# Side-chain replacements in a nanobody modelled against a DUF4936 family protein

The binder covered a patch of β-strands, together with neighbouring helix and loop residues, on a DUF4936 family protein from Pseudomonadota. This surface mixed aromatic side chains with acidic and basic ones. Nothing was tested in an assay: all structures and effects on binding were model predictions.

Target sequence, possibly a single domain of the protein: MTDLYVYYRVARPRLTEARAAAAAVLDTMAASSGVTGTLHQRADDALTWMEVYRNIPDADPFLVTLDAAVDAAGLMACLDGERHVERFILCA

Starting binder, a 119-residue nanobody (VHH): QVQLVESGGGLVQAGGSLRLSCAASGSSFSRDSLGWYRQAPGKQRELVATINSGGRTYYADSVKGRFTISRDNAKNTVYLQMNSLKPEDTAVYYCRHTRARFGIITDYWGQGTQVTVSS

Structure prediction before any mutation:
Amino acid sequence: MTDLYVYYRVARPRLTEARAAAAAVLDTMAASSGVTGTLHQRADDALTWMEVYRNIPDADPFLVTLDAAVDAAGLMACLDGERHVERFILCA
Amino acid sequence: QVQLVESGGGLVQAGGSLRLSCAASGSSFSRDSLGWYRQAPGKQRELVATINSGGRTYYADSVKGRFTISRDNAKNTVYLQMNSLKPEDTAVYYCRHTRARFGIITDYWGQGTQVTVSS
């Protein structure tokens, strides 16, 4: 089981579009995988967002589906830079 | 301290090729995301290509099939091979190194190298 932390910087002029696109990504992943993600912003930087996905059985196919959902929603066009992914496993 | 030095720009005829390099000093970039951006006069800076630490690449539609990004982690260098150049590719090209960890994103930018494509 893997937890994924996906974070990026939003381009300020595209903030409204980014919110709609990120919501669409979370909805797509919930429908396709059953994993309900949450969207957060840094407490000290409202343009740095983080998507959190927990309890993923197999991260590699999940990330492939996530990339497709991001492309379909047009989220990358709303960002300043790339999406960054960090993987964590629950300690035994 | 990270310092980025671009090279390889210049004047080239349409249909020609150039290879840009961006060398980094100070520390290893093996975990960084690397990229090339460009800014033409009177336009906003735009993404050209990126390559992440795992080697996954992304290209703007306008350069797809003509440009190739690559990285050499041992030399702390990112490359942009530009083929079939068009006058529309004329711009200042900047390399970008992005270091991201624990929800913190830090960007380093080069000073830029001019690419001019004549018809």
């Amino acid at each position: 089981m893997t937890d994924l932390y996906v974070y990026y910087r939003v381009a300020r002029p595209r903030l409204t579009e980014a919110r709609a696109a990120a919501a669409a990504v979370l909805d797509t992943m919930a429908a396709s995988s059953g994993v309900t993600g949450t969207l957060h912003q840094r407490a000290d930087d409202a343009l740095t967002w983080m998507e959190v996905y927990r309890n993923i059985p197999d991260a590699d196919p999940f990330l492939v589906t996530l990339d497709a959902a991001v492309d379909a929603a047009g989220l990358m066009a709303c960002l300043d830079g790339e999406r960054h992914v960090e993987r964590f496993i629950l300690c035994a | 301290q990270v310092q980025l030095v671009e090279s390889g720009g210049g004047l080239v005829q349409a249909g020609g090729s150039l290879r840009l390099s961006c060398a980094a000093s100070g520390s290893s970039f093996s975990r960084d995301s690397l990229g090339w951006y460009r800014q033409a006069p009177g336009k906003q800076r735009e993404l050209v290509a990126t390559i992440n630490s795992g080697g996954r690449t992304y290209y703007a539609d306008s350069v797809k099939g003509r440009f190739t990004i690559s990285r050499d982690n041992a030399k702390n260098t990112v490359y942009l091979q530009m083929n079939s150049l068009k006058p529309e590719d004329t711009a200042v090209y900047y390399c970008r190194h992005t270091r991201a960890r624990f929800g913190i994103i830090t960007d380093y930018w080069g000073q830029g190298t001019q690419v001019t494509v004549s018809s």

Residues were numbered sequentially along each chain, without an antibody numbering scheme. Each variant was built on the running best and compared with it, beginning with the starting binder. All replacements were in the binder's complementarity-determining loops, CDR1 to CDR3.

## 1. I105F

In CDR3, I105 lay against target Y7, Y8, R9 and H84 and made a backbone hydrogen bond to R9. With I105F the modelled interface improved greatly, and the variant became the running best. F105 packed against Y7, Y8, R9 and T48. The broad ring probably covered this strand surface better than isoleucine, outweighing lost backbone bonds to R9 and, from binder F102, to target E86.

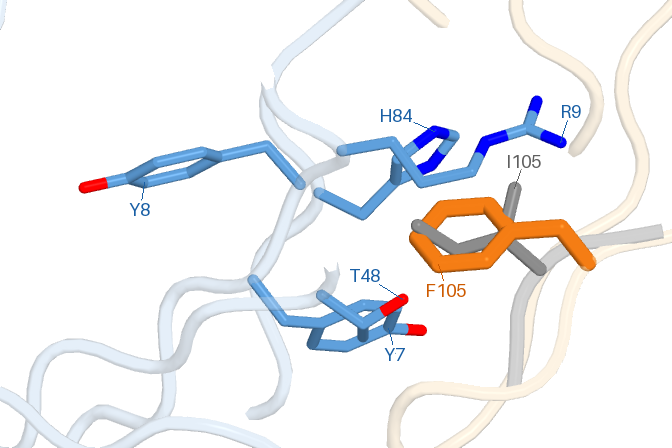
I105F with target Y7, Y8, R9, T48 and H84, showing the old side chain in grey, the new one in orange and target residues in blue. The close-ups each come from a single predicted structure, whose polar contacts are dashed; the text follows the consensus of the predictions, so the two can differ.

## 2. R101N+I104E

In CDR3, R101 made a backbone hydrogen bond to target Y7, while I104 only grazed target R42. The modelled interface improved, and both replacements were carried forward. Neither new residue made more than marginal contact, although binder F102 gained packing against target Y5. A less positive loop may have suited the nearby target arginines, but the two contributions could not be separated.

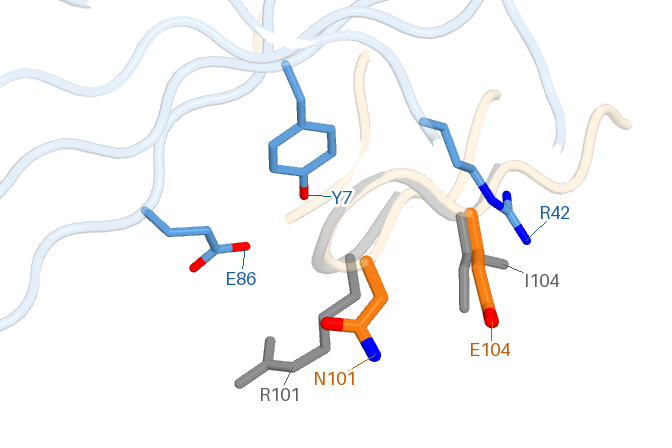
R101N+I104E with target Y7, R42 and E86.

## 3. T98D

T98 in CDR3 made only light contact with target R9 and H84. Aspartate here caused the modelled interface to deteriorate sharply. Yet D98 formed a salt bridge with R9 and hydrogen bonds to H84 and the E82 backbone. These contacts did not explain the result; stripping water from a carboxylate near acidic E82 may have cost more than they returned.

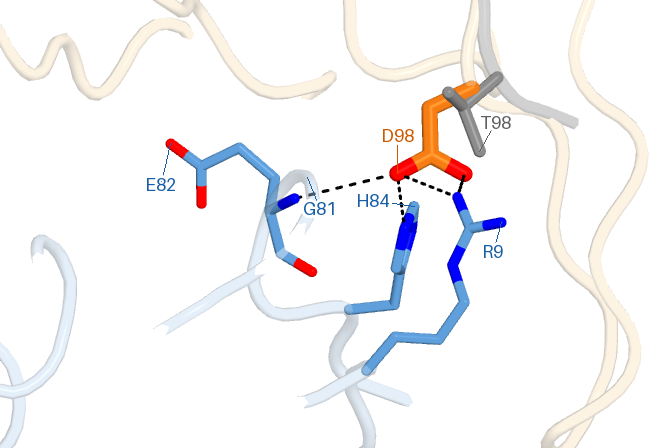
T98D with target R9, G81, E82 and H84.

## 4. S33R

The small CDR1 residue S33 rested against target E82. After S33R, the modelled interface deteriorated markedly. Arginine reached H84 and formed a salt bridge with E82, but binder N52 lost contact with E82 and binder F105 with target T48. The long side chain probably crowded a site that serine fitted.

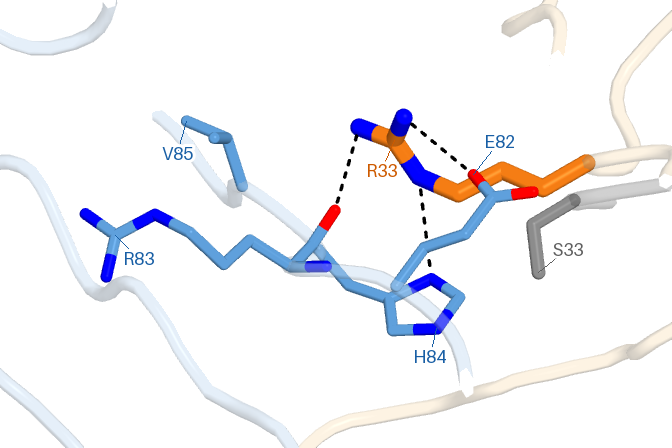
S33R with target E82, R83, H84 and V85.

## 5. D107S

D107 in CDR3 formed a salt bridge with target R9. A large deterioration of the modelled interface followed its replacement by serine. The complex could no longer be placed with confidence, so new contacts could not be assigned. The acid had probably anchored the loop and offset repulsion between R9 and nearby binder R96.

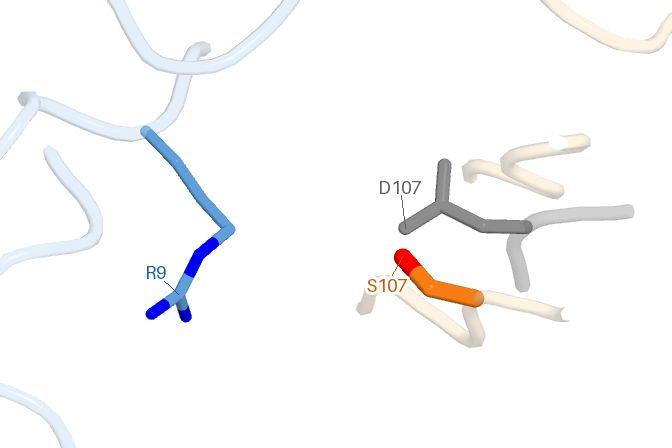
D107S with target R9.

## 6. F102V

The ring of CDR3 residue F102 packed against target Y5, M50, E86 and F88, and its backbone bonded to Y7. The modelled interface deteriorated substantially with F102V. Valine kept the backbone bond and the E86 contact but lost Y5, M50 and F88. It was apparently too short to cover this hydrophobic patch.

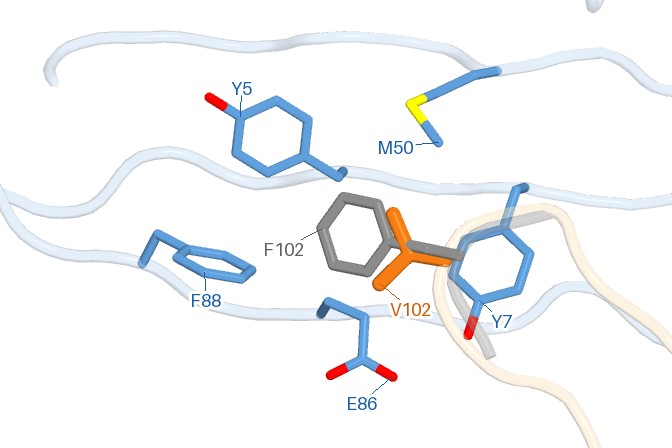
F102V with target Y5, Y7, M50, E86 and F88.

## 7. R56W

R56 in CDR2 formed salt bridges with target D67 and E82, despite lying near the like charge of target R83. Tryptophan made the modelled interface deteriorate severely. W56 scarcely reached either acid, and binder T50 lost its hydrogen bond to E82 and binder N52 its packing there. A rigid, neutral ring seemed a poor match for this acidic region.

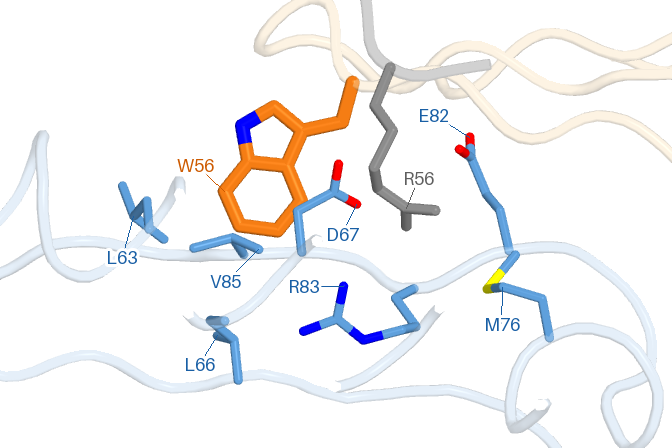
R56W with nearby target residues, including D67, E82 and R83.

## 8. G54R

G54 in CDR2 had no consistent contact with the target. Introducing arginine improved the modelled interface, and G54R joined the running best. R54 packed against target helix residue L63 and formed a salt bridge with D67. Its length probably let an unused position reach the helix and deliver a complementary charge.

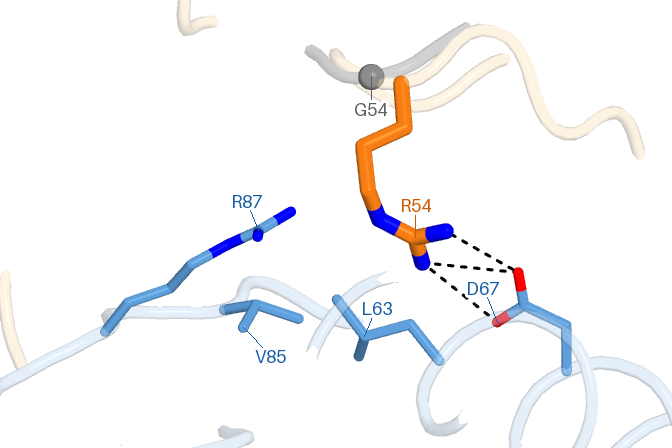
G54R with target L63, D67, V85 and R87.

## 9. Y58H

Y58 in CDR2 lay against target M76. Y58H left the modelled interface essentially unchanged and was not adopted. Histidine retained M76 and added a hydrogen bond to E82. Elsewhere, binder F102 gained target M50, while binder R54 and F105 lost target L63 and T48, respectively. These small shifts may have cancelled out.

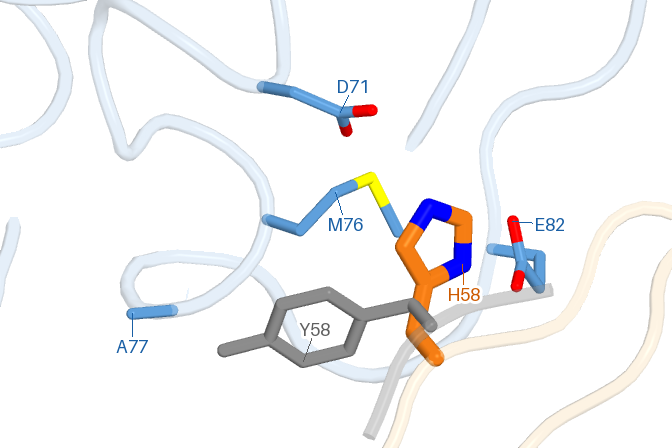
Y58H with target D71, M76, A77 and E82.

## 10. A100K

A100 in CDR3 packed against target Y7 and H84 and bonded to Y7 through its backbone. With lysine, the modelled interface deteriorated strongly. K100 still touched both residues, but its backbone bond to Y7 disappeared, as did that of binder N101. The long, charged side chain probably pushed the loop away from the strand.

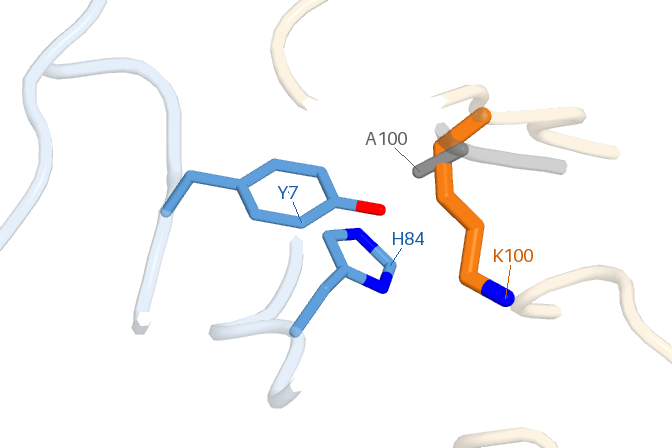
A100K with target Y7 and H84.

## 11. R54Q

R54 in CDR2 contacted target L63 and paired with D67. The modelled interface deteriorated when glutamine took its place. Q54 lost both interactions and merely brushed target R87. A shorter, neutral side chain apparently could not reproduce arginine's hold on the helix.

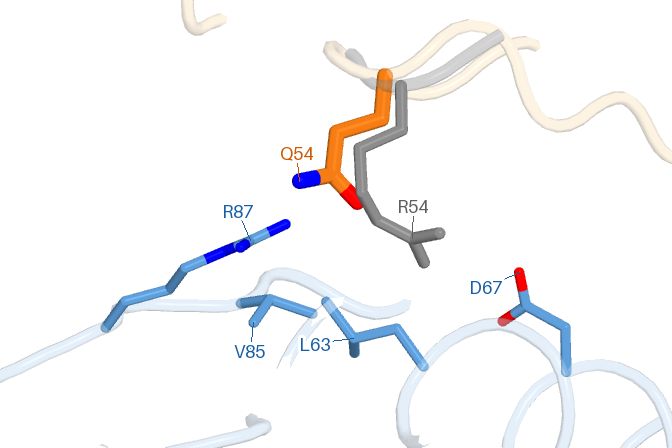
R54Q with target L63, D67, V85 and R87.

## 12. N101I+F105Y

In CDR3, N101 made a backbone hydrogen bond to target Y7, and F105 packed against Y7, Y8, R9 and T48. Together the replacements caused the modelled interface to deteriorate. I101 lost the backbone bond, while Y105 lost T48 but gained a hydrogen bond to the Y8 backbone. Branching at 101 or the added hydroxyl at 105 could have shifted the loop; neither was tested alone.

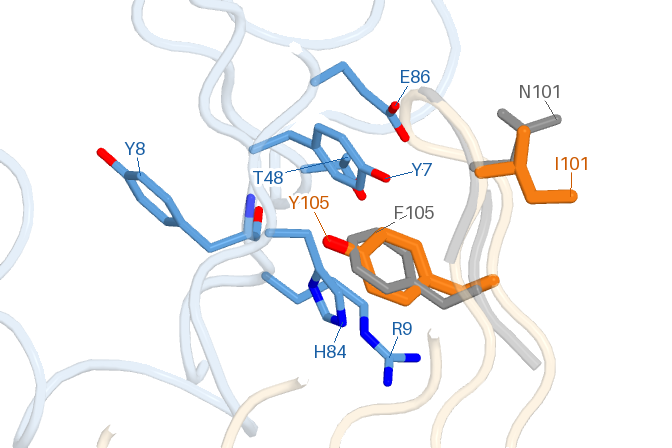
N101I+F105Y with target Y7, Y8, R9, T48, H84 and E86.

## 13. Y58F

Y58F removed the hydroxyl from the CDR2 ring that contacted target M76. The modelled interface stayed about the same, and tyrosine was retained. F58 packed against M76 and A77, while binder R54 lost target L63. Taken with Y58H, this suggested that the three rings served similarly and the hydroxyl mattered little.

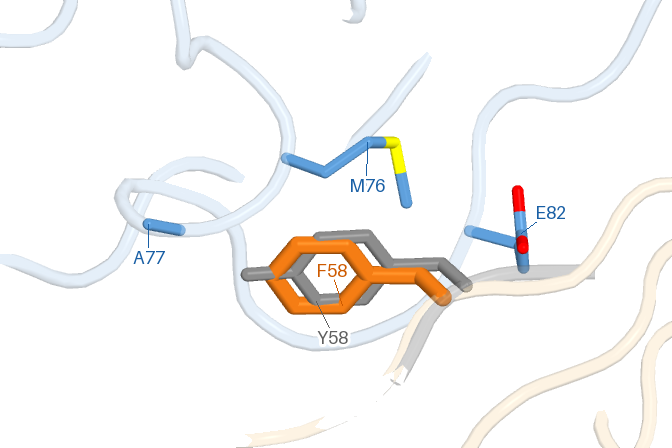
Y58F with target M76, A77 and E82.

## 14. A100G

A100G removed the methyl group from the CDR3 residue that lay against target Y7 and H84. The modelled interface improved, giving a new running best. G100 gave up that packing but kept the backbone bond to Y7, and binder F102 gained contact with target M50. Consistent with the lysine result, the loop seemed to seat better with less bulk here, perhaps helped by glycine's flexibility.

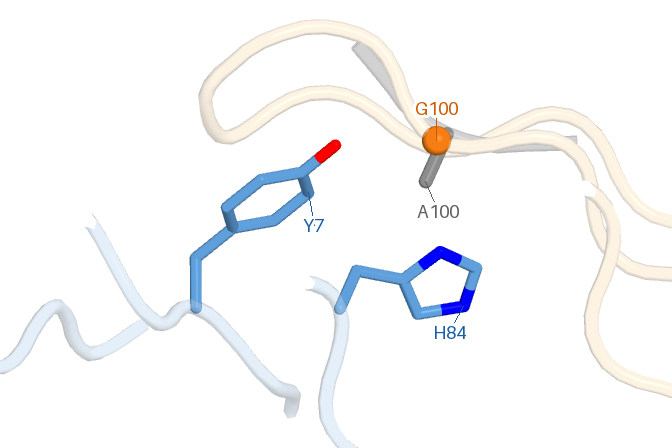
A100G with target Y7 and H84.

## 15. R54I

R54I put a hydrophobic residue at the CDR2 position touching target L63 and D67. Deterioration of the modelled interface followed. I54 hardly reached L63 and could not form the salt bridge. Because the Y58 variants had lost the L63 contact without evident cost, the charge pairing was probably arginine's more important contribution.

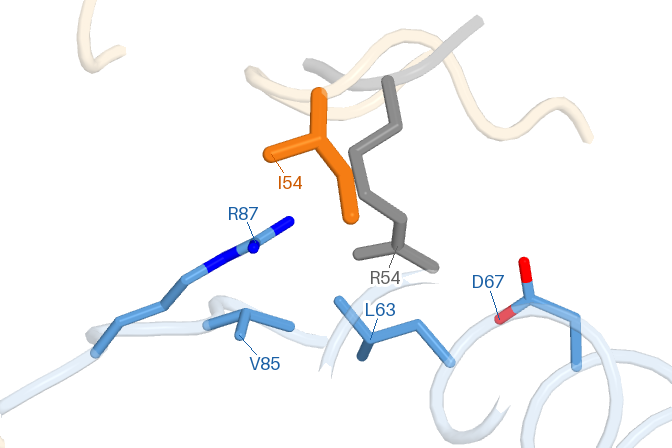
R54I with target L63, D67, V85 and R87.

## 16. R31S

R31 in CDR1 only skimmed target H84. Serine made no appreciable difference to the modelled interface and was not carried forward. S31 had no persistent target contact, suggesting that this position lay at the margin of the site.

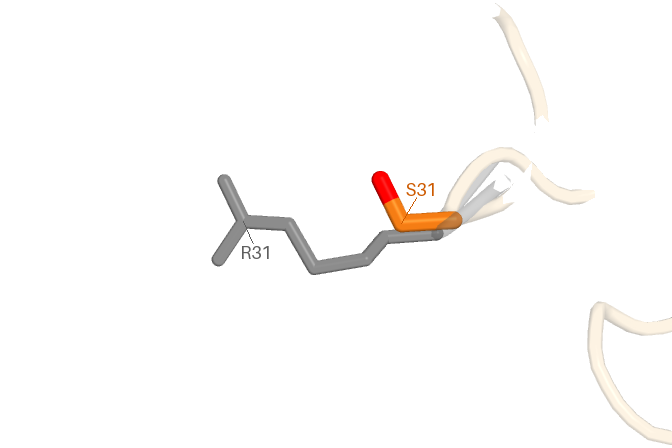
R31S, with no target residue close enough to be drawn.

## 17. G103R

G103 in CDR3 made a backbone hydrogen bond to target R42. G103R produced a pronounced deterioration of the modelled interface. That bond survived, but hydrogen bonds from binder S33, T50 and F102 to target H84, E82 and Y7, respectively, were lost. Added bulk, positive charge near R42 or reduced backbone freedom may have displaced the binder.

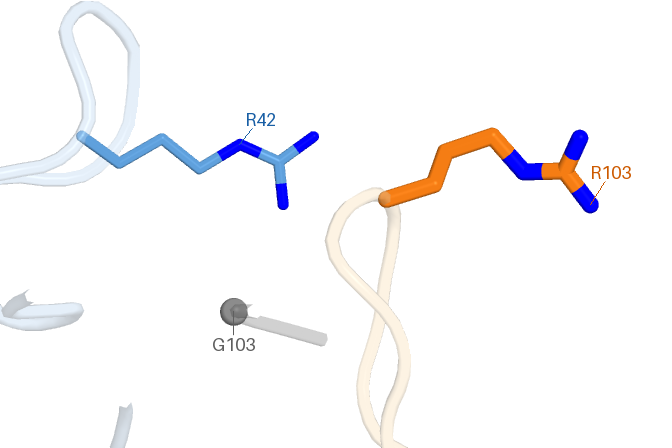
G103R with target R42, the old binder overlaid on the new pose.

## 18. R56Y+D107E

R56 in CDR2 now packed against target D67 and paired with D71, while D107 in CDR3 paired with target R9. The modelled interface deteriorated drastically, and no reliable binding arrangement emerged. Loss of charge at 56 could have been responsible, as suggested by R56W, but the longer acid at 107 may also have contributed.

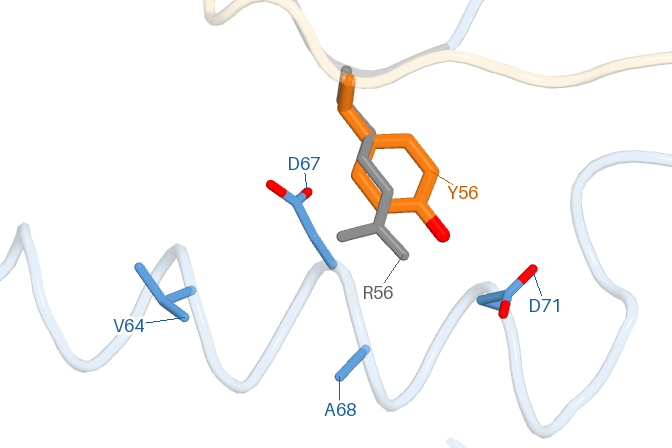
R56Y with target V64, D67, A68 and D71.

## 19. R54G+F105Y

R54 in CDR2 engaged target L63 and D67, and F105 in CDR3 lay against target Y7, Y8, R9 and H84. The double replacement made the modelled interface deteriorate greatly, leaving the binder's position uncertain. Earlier designs had tolerated G54, so losing arginine seemed an incomplete explanation. Y105, or its combination with glycine, may have added to the loss.

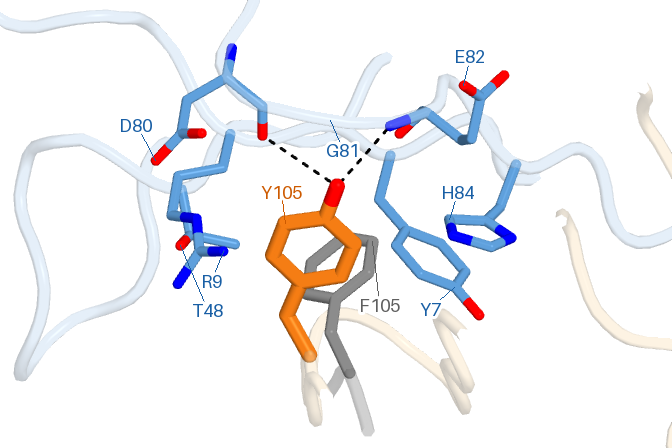
F105Y with target Y7, R9, T48, H84 and the D80–E82 loop.

## Final design and target preferences

The overall best was variant 14, carrying G54R+A100G+R101N+I104E+F105 in full, with F105 coming from the first replacement. Its modelled interface was confidently predicted and greatly improved over the starting one.

Final binder: QVQLVESGGGLVQAGGSLRLSCAASGSSFSRDSLGWYRQAPGKQRELVATINSRGRTYYADSVKGRFTISRDNAKNTVYLQMNSLKPEDTAVYYCRHTRGNFGEFTDYWGQGTQVTVSS

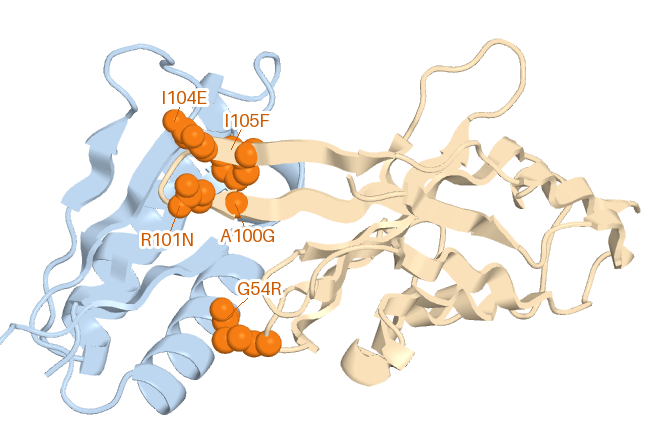
The final complex, with the target in pale blue, the binder in pale orange and side chains that differ from the start as orange spheres.

On the target's strands, the predictions favoured phenylalanine at binder 102, against Y5, M50 and F88, and at 105, against Y7, Y8 and R9. They favoured glycine at 100 and 103, in a loop whose backbone bonded to target Y7 and R42. N101 and E104 were supported only as a pair.

Around this core, the predictions favoured arginines at binder 54 and 56, facing target D67 and D71, and aspartate at 107, facing R9. Binder S33, T50 and N52 supplied compact polar side chains around target E82. Binder R96 paired with target D80 but was never varied. Position 58 accepted each ring tried, and 31 accepted serine.

The predictions argued against long, charged side chains at binder 33, 100 and 103, aspartate at 98, valine at 102, and loss of charge at 54, 56 or 107. Tyrosine at 105 remained suspect but was never isolated. An added salt bridge did not guarantee improvement: it was predicted to help at the unoccupied helix site, but not from positions 33 or 98.